# Substitutions in a minibinder directed at a hydrogenase maturation protease

The target, a hydrogenase maturation protease, had this sequence: MRKPLIVGFGNVLYGDDGVGEVVIERLKECKEVNEEDVVFAGTDGLILFNLVERNRPLIIVDAVKMGTKPGTIRKFELDSVRLNTMVENLSTHSFGLSELVSLIEGSKGLGKVTVIGVEPKRCRLGELMSQEVAKSVDKVIELVMREYKLYE

The 80-residue binder began as: HPGRVRMDRSEKRLFLILFIIFAARVFREFKERHGGGAEEFAERLKRFLKRLARSAQSDDDYFDTERFVREADEIFASVS

A model of the two together, with the target as the first chain:
């Protein structure tokens, strides 16, 4: 079974929006992870269009407003059964997300996608990452590595 | 504004991420099924994804998710 592709999103220039970038930088230094399995996608994510493979799992790391305390970490597994749970947990205005979920279910799903989201405190240009989010980085890496190590 | 949803930057980015993954998957299924002749479909998807990404990166707190989903459905229906 193939190792997942680990993808971080965000931009460190925007405070807590950079948590995915920070995690990816740390993972690239980790000997237990093949560097070819780790990608920083920035904020537009267009690189993913060429990297997504039919049967390869994805692990996504990003800052996500979830209505929780800053630094809170949530893991979401996206499959045909769990997409509705994701919609409820990730957005108070998820109408368009519900329609996207319907399209995905009609296509027999995404394959396995794991999203590890971190609740931001502030995502403002020029600000440093908050202490709450910075303290979560080690735990985020631990969760990513646990998921990654499930595969051979 | 009707049909637009208030979404912060992180919500728009999650929508974009999921949409890119979905589009890539559908494109690969199409390419496997049809072999050649996938170039026009790929270019339509890339143009659409670029518009979606630009909208998701904007500072505008409003995001027309219904429009983007409808446009995507039309693109995918044209080749299914």
């Amino acid at each position: 079974m193939r190792k997942p592709l680990i993808v971080g999103f965000g931009n460190v220039l925007y405070g807590d929006d950079g948590v995915g970038e920070v995690v990816i930088e740390r993972l690239k230094e980790c000997k237990e992870v093949n560097e070819e399995d780790v990608v920083f996608a920035g904020t537009d994510g267009l690189i993913l269009f060429n990297l997504v493979e039919r049967n390869r799992p994805l692990i996504i790391v990003d800052a996500v407003k979830m209505g929780t305390k800053p630094g809170t970490i949530r893991k979401f597994e996206l499959d045909s059964v769990r997409l509705n749970t994701m919609v409820e947990n990730l957005s108070t205005h998820s109408f368009g997300l519900s329609e996207l979920v319907s399209l995905i279910e009609g296509s027999k799903g995404l394959g396995k996608v794991t999203v590890i989201g971190v609740e931001p405190k502030r995502c403002r240009l020029g600000e440093l990452m908050s202490q709450e989010v910075a303290k979560s980085v080690d735990k985020v890496i631990e969760l990513v590595m646990r998921e990654y190590k499930l595969y051979e | 504004h009707p049909g637009r949803v208030r979404m912060d930057r992180s919500e728009k980015r999650l929508f974009l991420i999921l949409f890119i993954i979905f589009a890539a998957r559908v494109f690969r299924e199409f390419k496997e099924r049809h072999g050649g002749g996938a170039e026009e479909f790929a270019e339509r998807l890339k143009r659409f994804l670029k518009r979606l990404a630009r909208s998701a990166q904007s500072d505008d707190d409003y995001f027309d998710t219904e429009r983007f989903v409808r446009e995507a459905d039309e693109i995918f229906a044209s080749v299914s």

At the site, the binder's first helix lay across hydrophobic target residues, including Phe9, Phe49, Ile60, Leu100 and Ile104, with binder Arg13 paired to target Asp17 and Asp62. The second helix met target Asp44 and Phe49, and the third reached target Phe95.

All structures and effects on binding were computed from modelled interfaces, and none was measured. Each round altered the best design so far, called the template.

## Round 1: p.Arg6Ser, p.Ser10Gln and p.Phe19Leu

For this variant, the predicted strength of binding shrank. Binder Ser10 had touched target Val64 and hydrogen-bonded to the Lys65 backbone, whereas glutamine only rested against Lys65. Binder residue 19 traded target Leu100 for Leu83, and residue 6 had no stable contact in either form. No single substitution could be blamed, and the starting design remained the template.

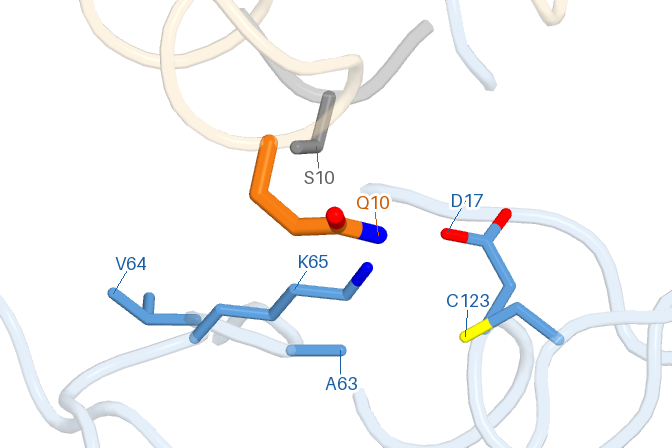
Binder p.Ser10Gln near target Val64 and Lys65, with the old side chain gray, the new one orange and target residues blue. In every panel, a dashed line is a polar contact in that particular model; some don't hold up in repeat predictions, and the text doesn't count them.

## Round 2: p.Phe22Ile

Swapped into the template, p.Phe22Ile boosted predicted binding. In the first helix, phenylalanine had lain against target Leu103 and Ile104; isoleucine met Leu83 and Leu100 instead. A compact, branched side chain may have fitted this aliphatic surface better than a rigid ring. The substitution was carried forward.

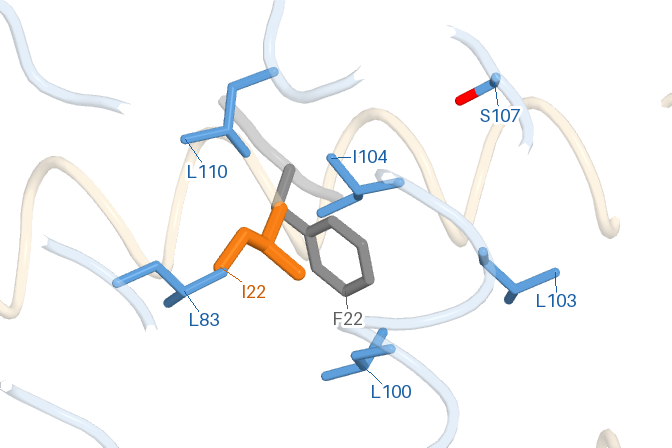
Binder p.Phe22Ile among target Leu83, Leu100, Leu103 and Ile104.

## Round 3: p.Ala53Arg

The predicted outcome of p.Ala53Arg was a large loss of target engagement. Arginine kept alanine's contact with target Asp44 and added a salt bridge to it, but binder Leu16 lost Asp44 and binder Arg13 lost target Phe9. The long side chain on the second helix may have disturbed the seating of the first. It was discarded.

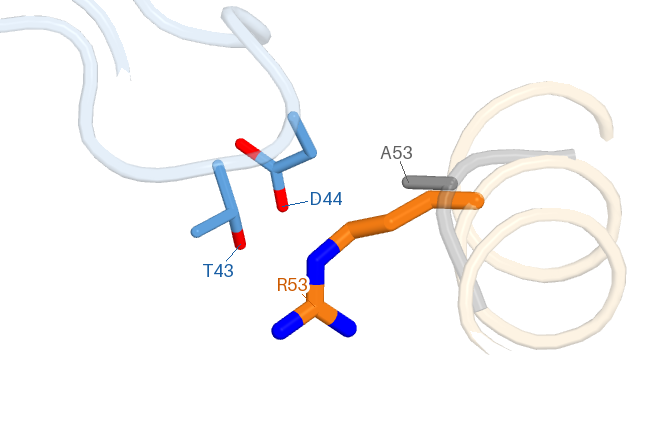
Binder p.Ala53Arg beside target Thr43 and Asp44.

## Round 4: p.Arg28Leu

Here p.Arg28Leu kept predicted binding about steady. Late in the first helix, arginine had hydrogen-bonded to the backbone of target Val52, while leucine leaned on Val52 and Glu53. Nonpolar contact apparently compensated for the missing bond, and the template was unchanged.

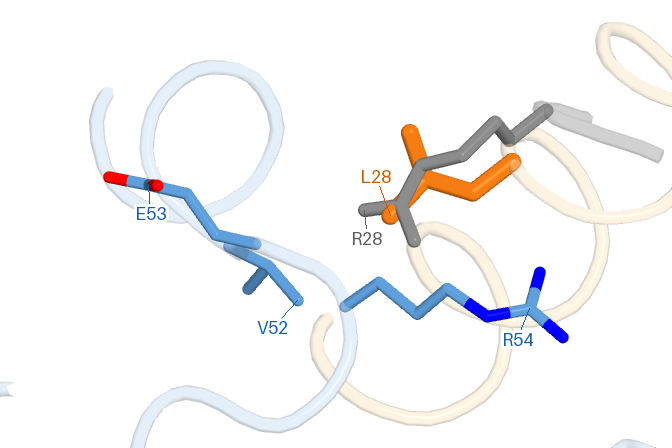
Binder p.Arg28Leu beside target Val52, Glu53 and Arg54.

## Round 5: p.Arg25Ala, p.Arg28Leu and p.Ser55Glu

Together these substitutions improved predicted binding. Binder Arg25 had touched target Leu110 and bonded to its backbone; alanine merely grazed Leu110 and Ile104. Binder Leu28 again gave up the bond to target Val52, but now lay along Val52, Glu53 and Arg54, bonding to Arg54 through the backbone. Binder residue 55 had no lasting contact before or after.

Since p.Arg28Leu alone had been neutral, the gain presumably required at least one of its companions. All three entered the template.

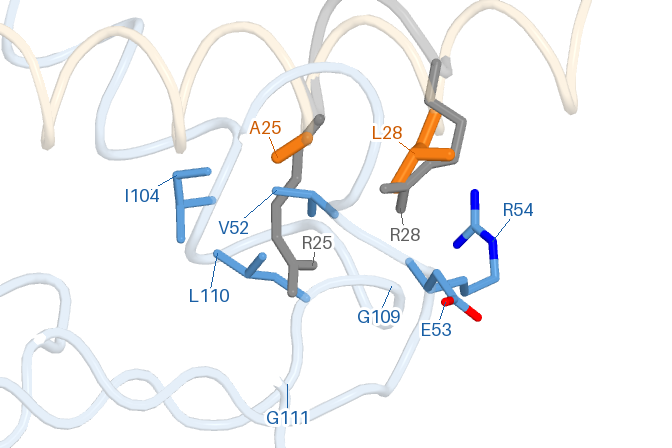
Binder p.Arg25Ala and p.Arg28Leu near target Val52, Glu53, Arg54, Ile104 and Leu110.

## Round 6: p.Arg13Gln and p.Ile17Val

With this pair introduced, predicted affinity fell sharply. Neutral glutamine at binder position 13 touched target Phe9 and Thr43 but lacked arginine's salt bridges to Asp17 and Asp62. One helical turn along, the shorter Val17 kept target Phe9 and lost Ile60. Lost charge pairing and poorer hydrophobic filling were both plausible causes, and neither substitution was kept.

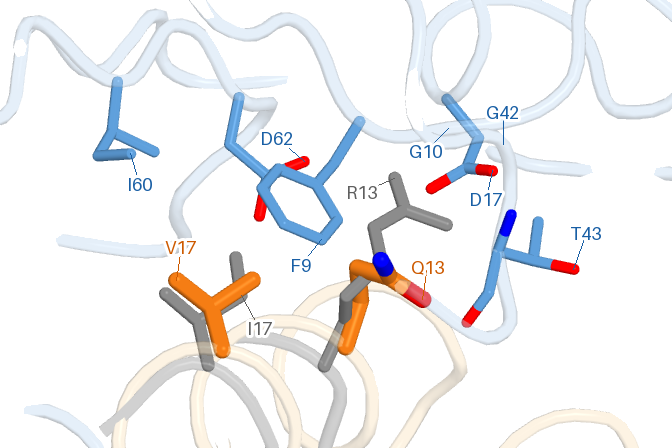
Binder p.Arg13Gln and p.Ile17Val facing target Phe9, Asp17, Ile60 and Asp62.

## Round 7: p.Glu29Asp and p.Asp73Lys

For this variant, the predicted strength of binding grew. Binder Glu29 had only brushed target Arg54 and Ser107, whereas aspartate hydrogen-bonded to the backbone of Lys108 and Gly109. On the third helix, binder Asp73 had touched target Gly96; lysine extended over Glu99 and Leu100 as well and formed a salt bridge with Glu99.

Reversing the charge beside a target acid probably helped, although the contributions were not separated. Both substitutions joined the template.

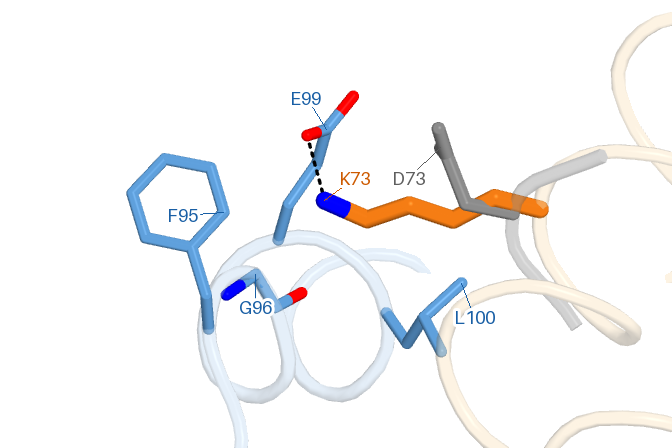
Binder p.Asp73Lys beside target Gly96, Glu99 and Leu100.

## Round 8: p.Ile20Thr

Placed in the template, p.Ile20Thr impaired predicted binding. Both residues contacted target Gly45, Leu48 and Phe49, but threonine offered this hydrophobic patch less carbon surface and a hydroxyl group, a likely source of the penalty. Neighbouring binder Ile21 also lost target Ile60 and Ile104. Isoleucine was retained.

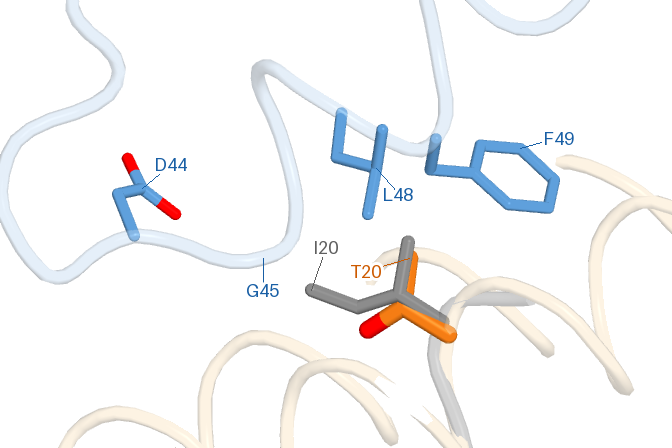
Binder p.Ile20Thr against target Gly45, Leu48 and Phe49.

## Round 9: p.Ala53Arg

In the updated template, the predicted outcome of p.Ala53Arg was a loss. Where alanine had simply touched target Asp44, arginine bridged to it and reached Leu46. Binder Arg13 again parted from target Phe9, and binder Arg9 from target Asp17. The added ion pair seemingly failed to repay the cost of accommodating arginine, so alanine stayed.

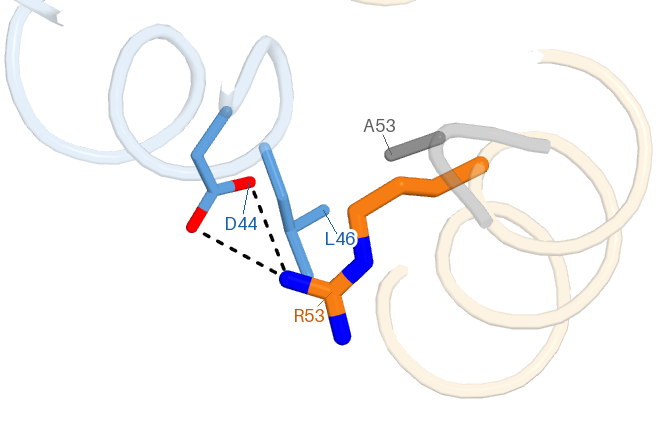
Binder p.Ala53Arg beside target Asp44 and Leu46.

## Round 10: p.Ala72Gly

Here p.Ala72Gly left predicted binding essentially level. Alanine on the third helix had scarcely reached target Leu100, and glycine made no persistent contact. The methyl group evidently contributed little, and the template stood.

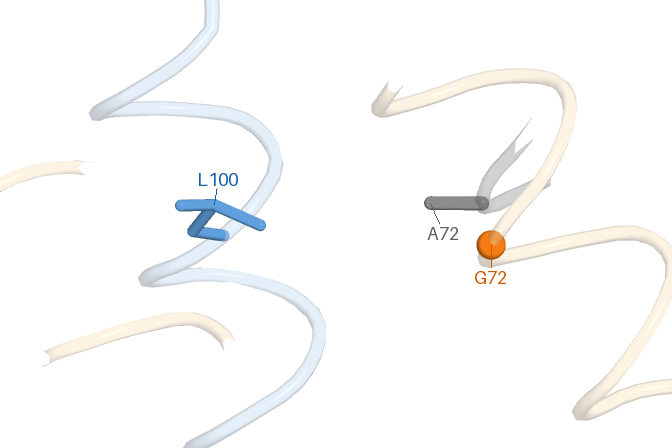
Binder p.Ala72Gly near target Leu100.

## Round 11: p.Arg9Tyr

The p.Arg9Tyr substitution weakened predicted binding. At the start of the first helix, arginine had rested on target Tyr14 and Asp17, while tyrosine kept only Asp17. Losing the aromatic neighbour, or a positive charge near the aspartate, could have accounted for the decline. Arginine was retained.

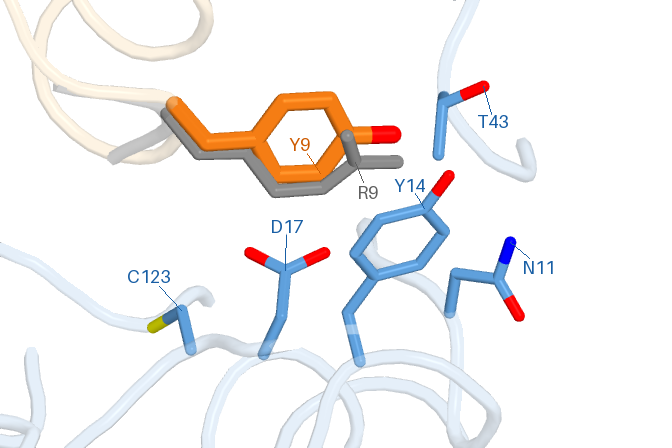
Binder p.Arg9Tyr beside target Tyr14 and Asp17.

## Round 12: p.Ile21Ala, p.Ala53Arg and p.Ala72Phe

With these substitutions introduced, predicted affinity fell steeply. Binder Ile21 had nestled among target Ile60, Leu78, Ile104 and Val113; alanine only skimmed Ile104 and Leu110. Binder Arg53 again paired with target Asp44, and binder Phe72 firmed up alanine's marginal contact with target Leu100.

The loss exceeded that of p.Ala53Arg alone in this template, pointing to the emptied hydrophobic pocket, though a role for Phe72 was not excluded. The variant was dropped.

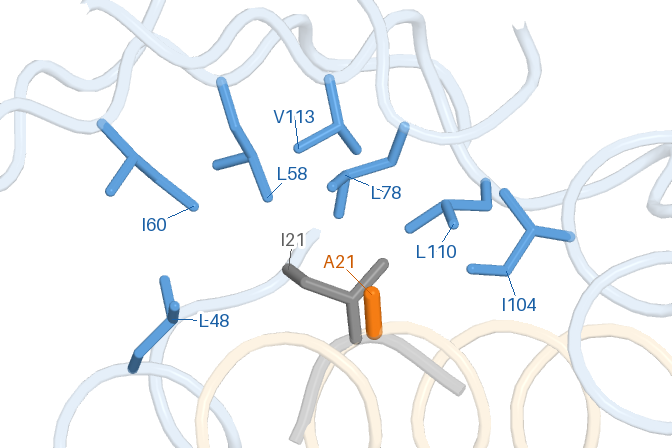
Binder p.Ile21Ala amid target Ile60, Leu78, Ile104 and Val113.

## Round 13: p.Met7Leu and p.Ile20Thr

For this variant, the computed strength of binding diminished. In the loop before the first helix, binder Met7 had grazed target Leu90, and leucine settled on His93. Binder Thr20 kept isoleucine's partners, target Gly45, Leu48 and Phe49. The result resembled that of p.Ile20Thr alone, leaving the effect of Leu7 uncertain, and neither was adopted.

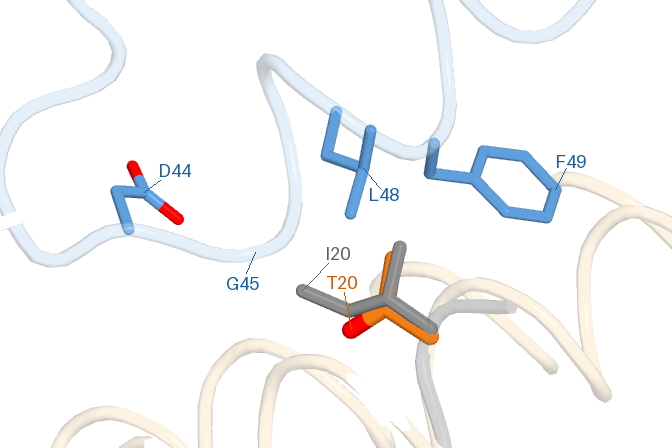
Binder p.Ile20Thr near target Asp44, Gly45, Leu48 and Phe49.

## Round 14: p.Ile20Thr, p.Glu66Arg and p.Ala72Phe

Swapped into the template, this set impaired predicted binding. Binder residue 66 shifted its glancing contact from target His93 to Ser94, and binder Phe72 reached beyond alanine's range to cover target Leu100 and Leu103. Binder Thr20 once more occupied isoleucine's hydrophobic patch, a probable liability that the third-helix changes did not overcome. The template was unaltered.

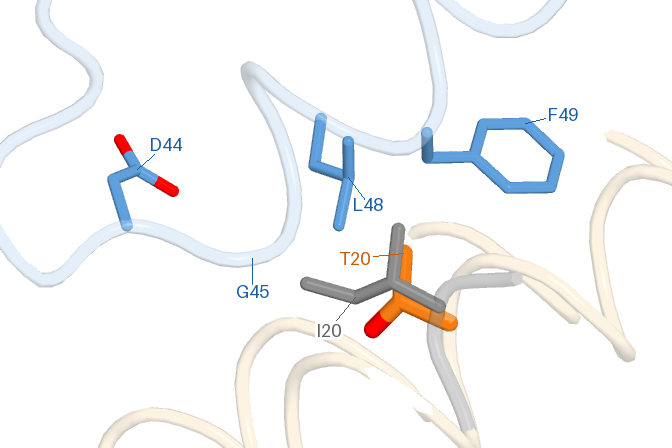
Binder p.Ile20Thr facing target Gly45, Leu48 and Phe49.

## Round 15: p.Arg13Phe, p.Asp29Tyr and p.Ala72Asn

The predicted outcome of this combination was a severe loss. The variant could not be placed reliably on the target, so its contacts were unknown. It removed the binder side chains that paired with target Asp17 and Asp62 (Arg13), bonded to the Lys108 and Gly109 backbone (Asp29) and grazed Leu100 (Ala72). An uncharged ring between aspartates seemed an especially poor match, though this was not isolated. None was kept.

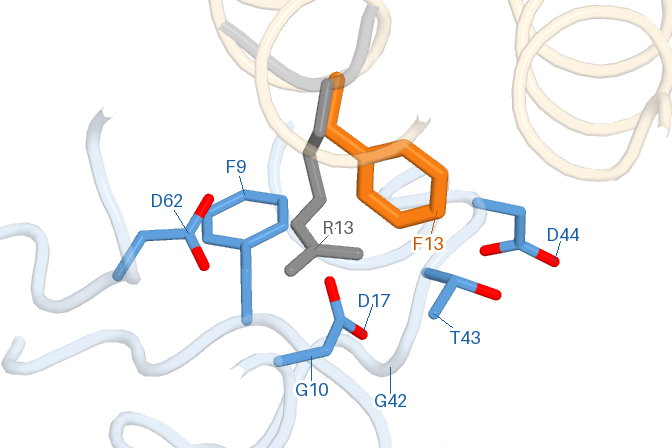
Binder p.Arg13Phe, laid onto the template's pose, near target Phe9, Asp17 and Asp62.

## Round 16: p.Arg13Lys, p.Ile17Ala and p.Ala53Leu

Here the substitutions greatly lowered predicted binding, and the binder shifted on the target. Binder Lys13 preserved the salt bridges to target Asp17 and Asp62 but lost arginine's contact with Phe9 and its bond to the Asp17 backbone. Binder Ala17 kept target Phe9 while losing Ile60 and Asp62, and binder residue 53 moved from target Asp44 to Leu46. Charge pairing alone was apparently insufficient once the surrounding fit changed, and the variant was set aside.

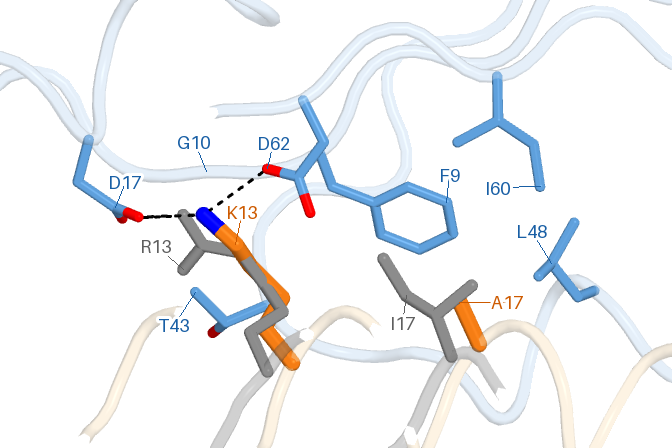
Binder p.Arg13Lys and p.Ile17Ala facing target Phe9, Asp17, Ile60 and Asp62.

## The resulting design

The best design was the round 7 template, carrying p.Phe22Ile, p.Arg25Ala, p.Arg28Leu, p.Glu29Asp, p.Ser55Glu and p.Asp73Lys. Its interface was modelled with confidence, and it was predicted to bind far better than the starting design.

Its sequence was: HPGRVRMDRSEKRLFLILFIIIAAAVFLDFKERHGGGAEEFAERLKRFLKRLAREAQSDDDYFDTERFVREAKEIFASVS

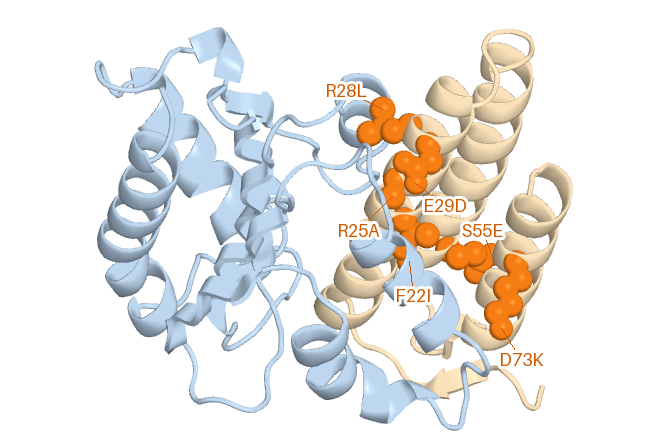
The final complex, with the target pale blue, the binder pale orange and side chains differing from the start as orange spheres.

## What the target asked of a binder

The predictions favored a first helix with branched hydrophobic side chains along its buried face: binder Ile17 against target Phe9 and Ile60, Ile20 on Leu48 and Phe49, Ile21 in the pocket including Leu78 and Val113, and Ile22 beside Leu100. They also favored binder Arg13 at target Asp17 and Asp62, with binder Arg9 nearby. The evidence for positions 13, 17 and 21 came only from combined substitutions.

At the margins, the favored combinations were binder Ala25 and Leu28, introduced with Glu55, and binder Asp29 at the target Lys108–Gly109 backbone together with Lys73 opposite target Glu99. Binder position 72 tolerated glycine.

The predictions argued against threonine at binder position 20, tyrosine at 9, and combinations that shortened 17 or 21 or replaced Arg13. At position 53 they favored alanine over arginine, despite the salt bridge that arginine offered to target Asp44.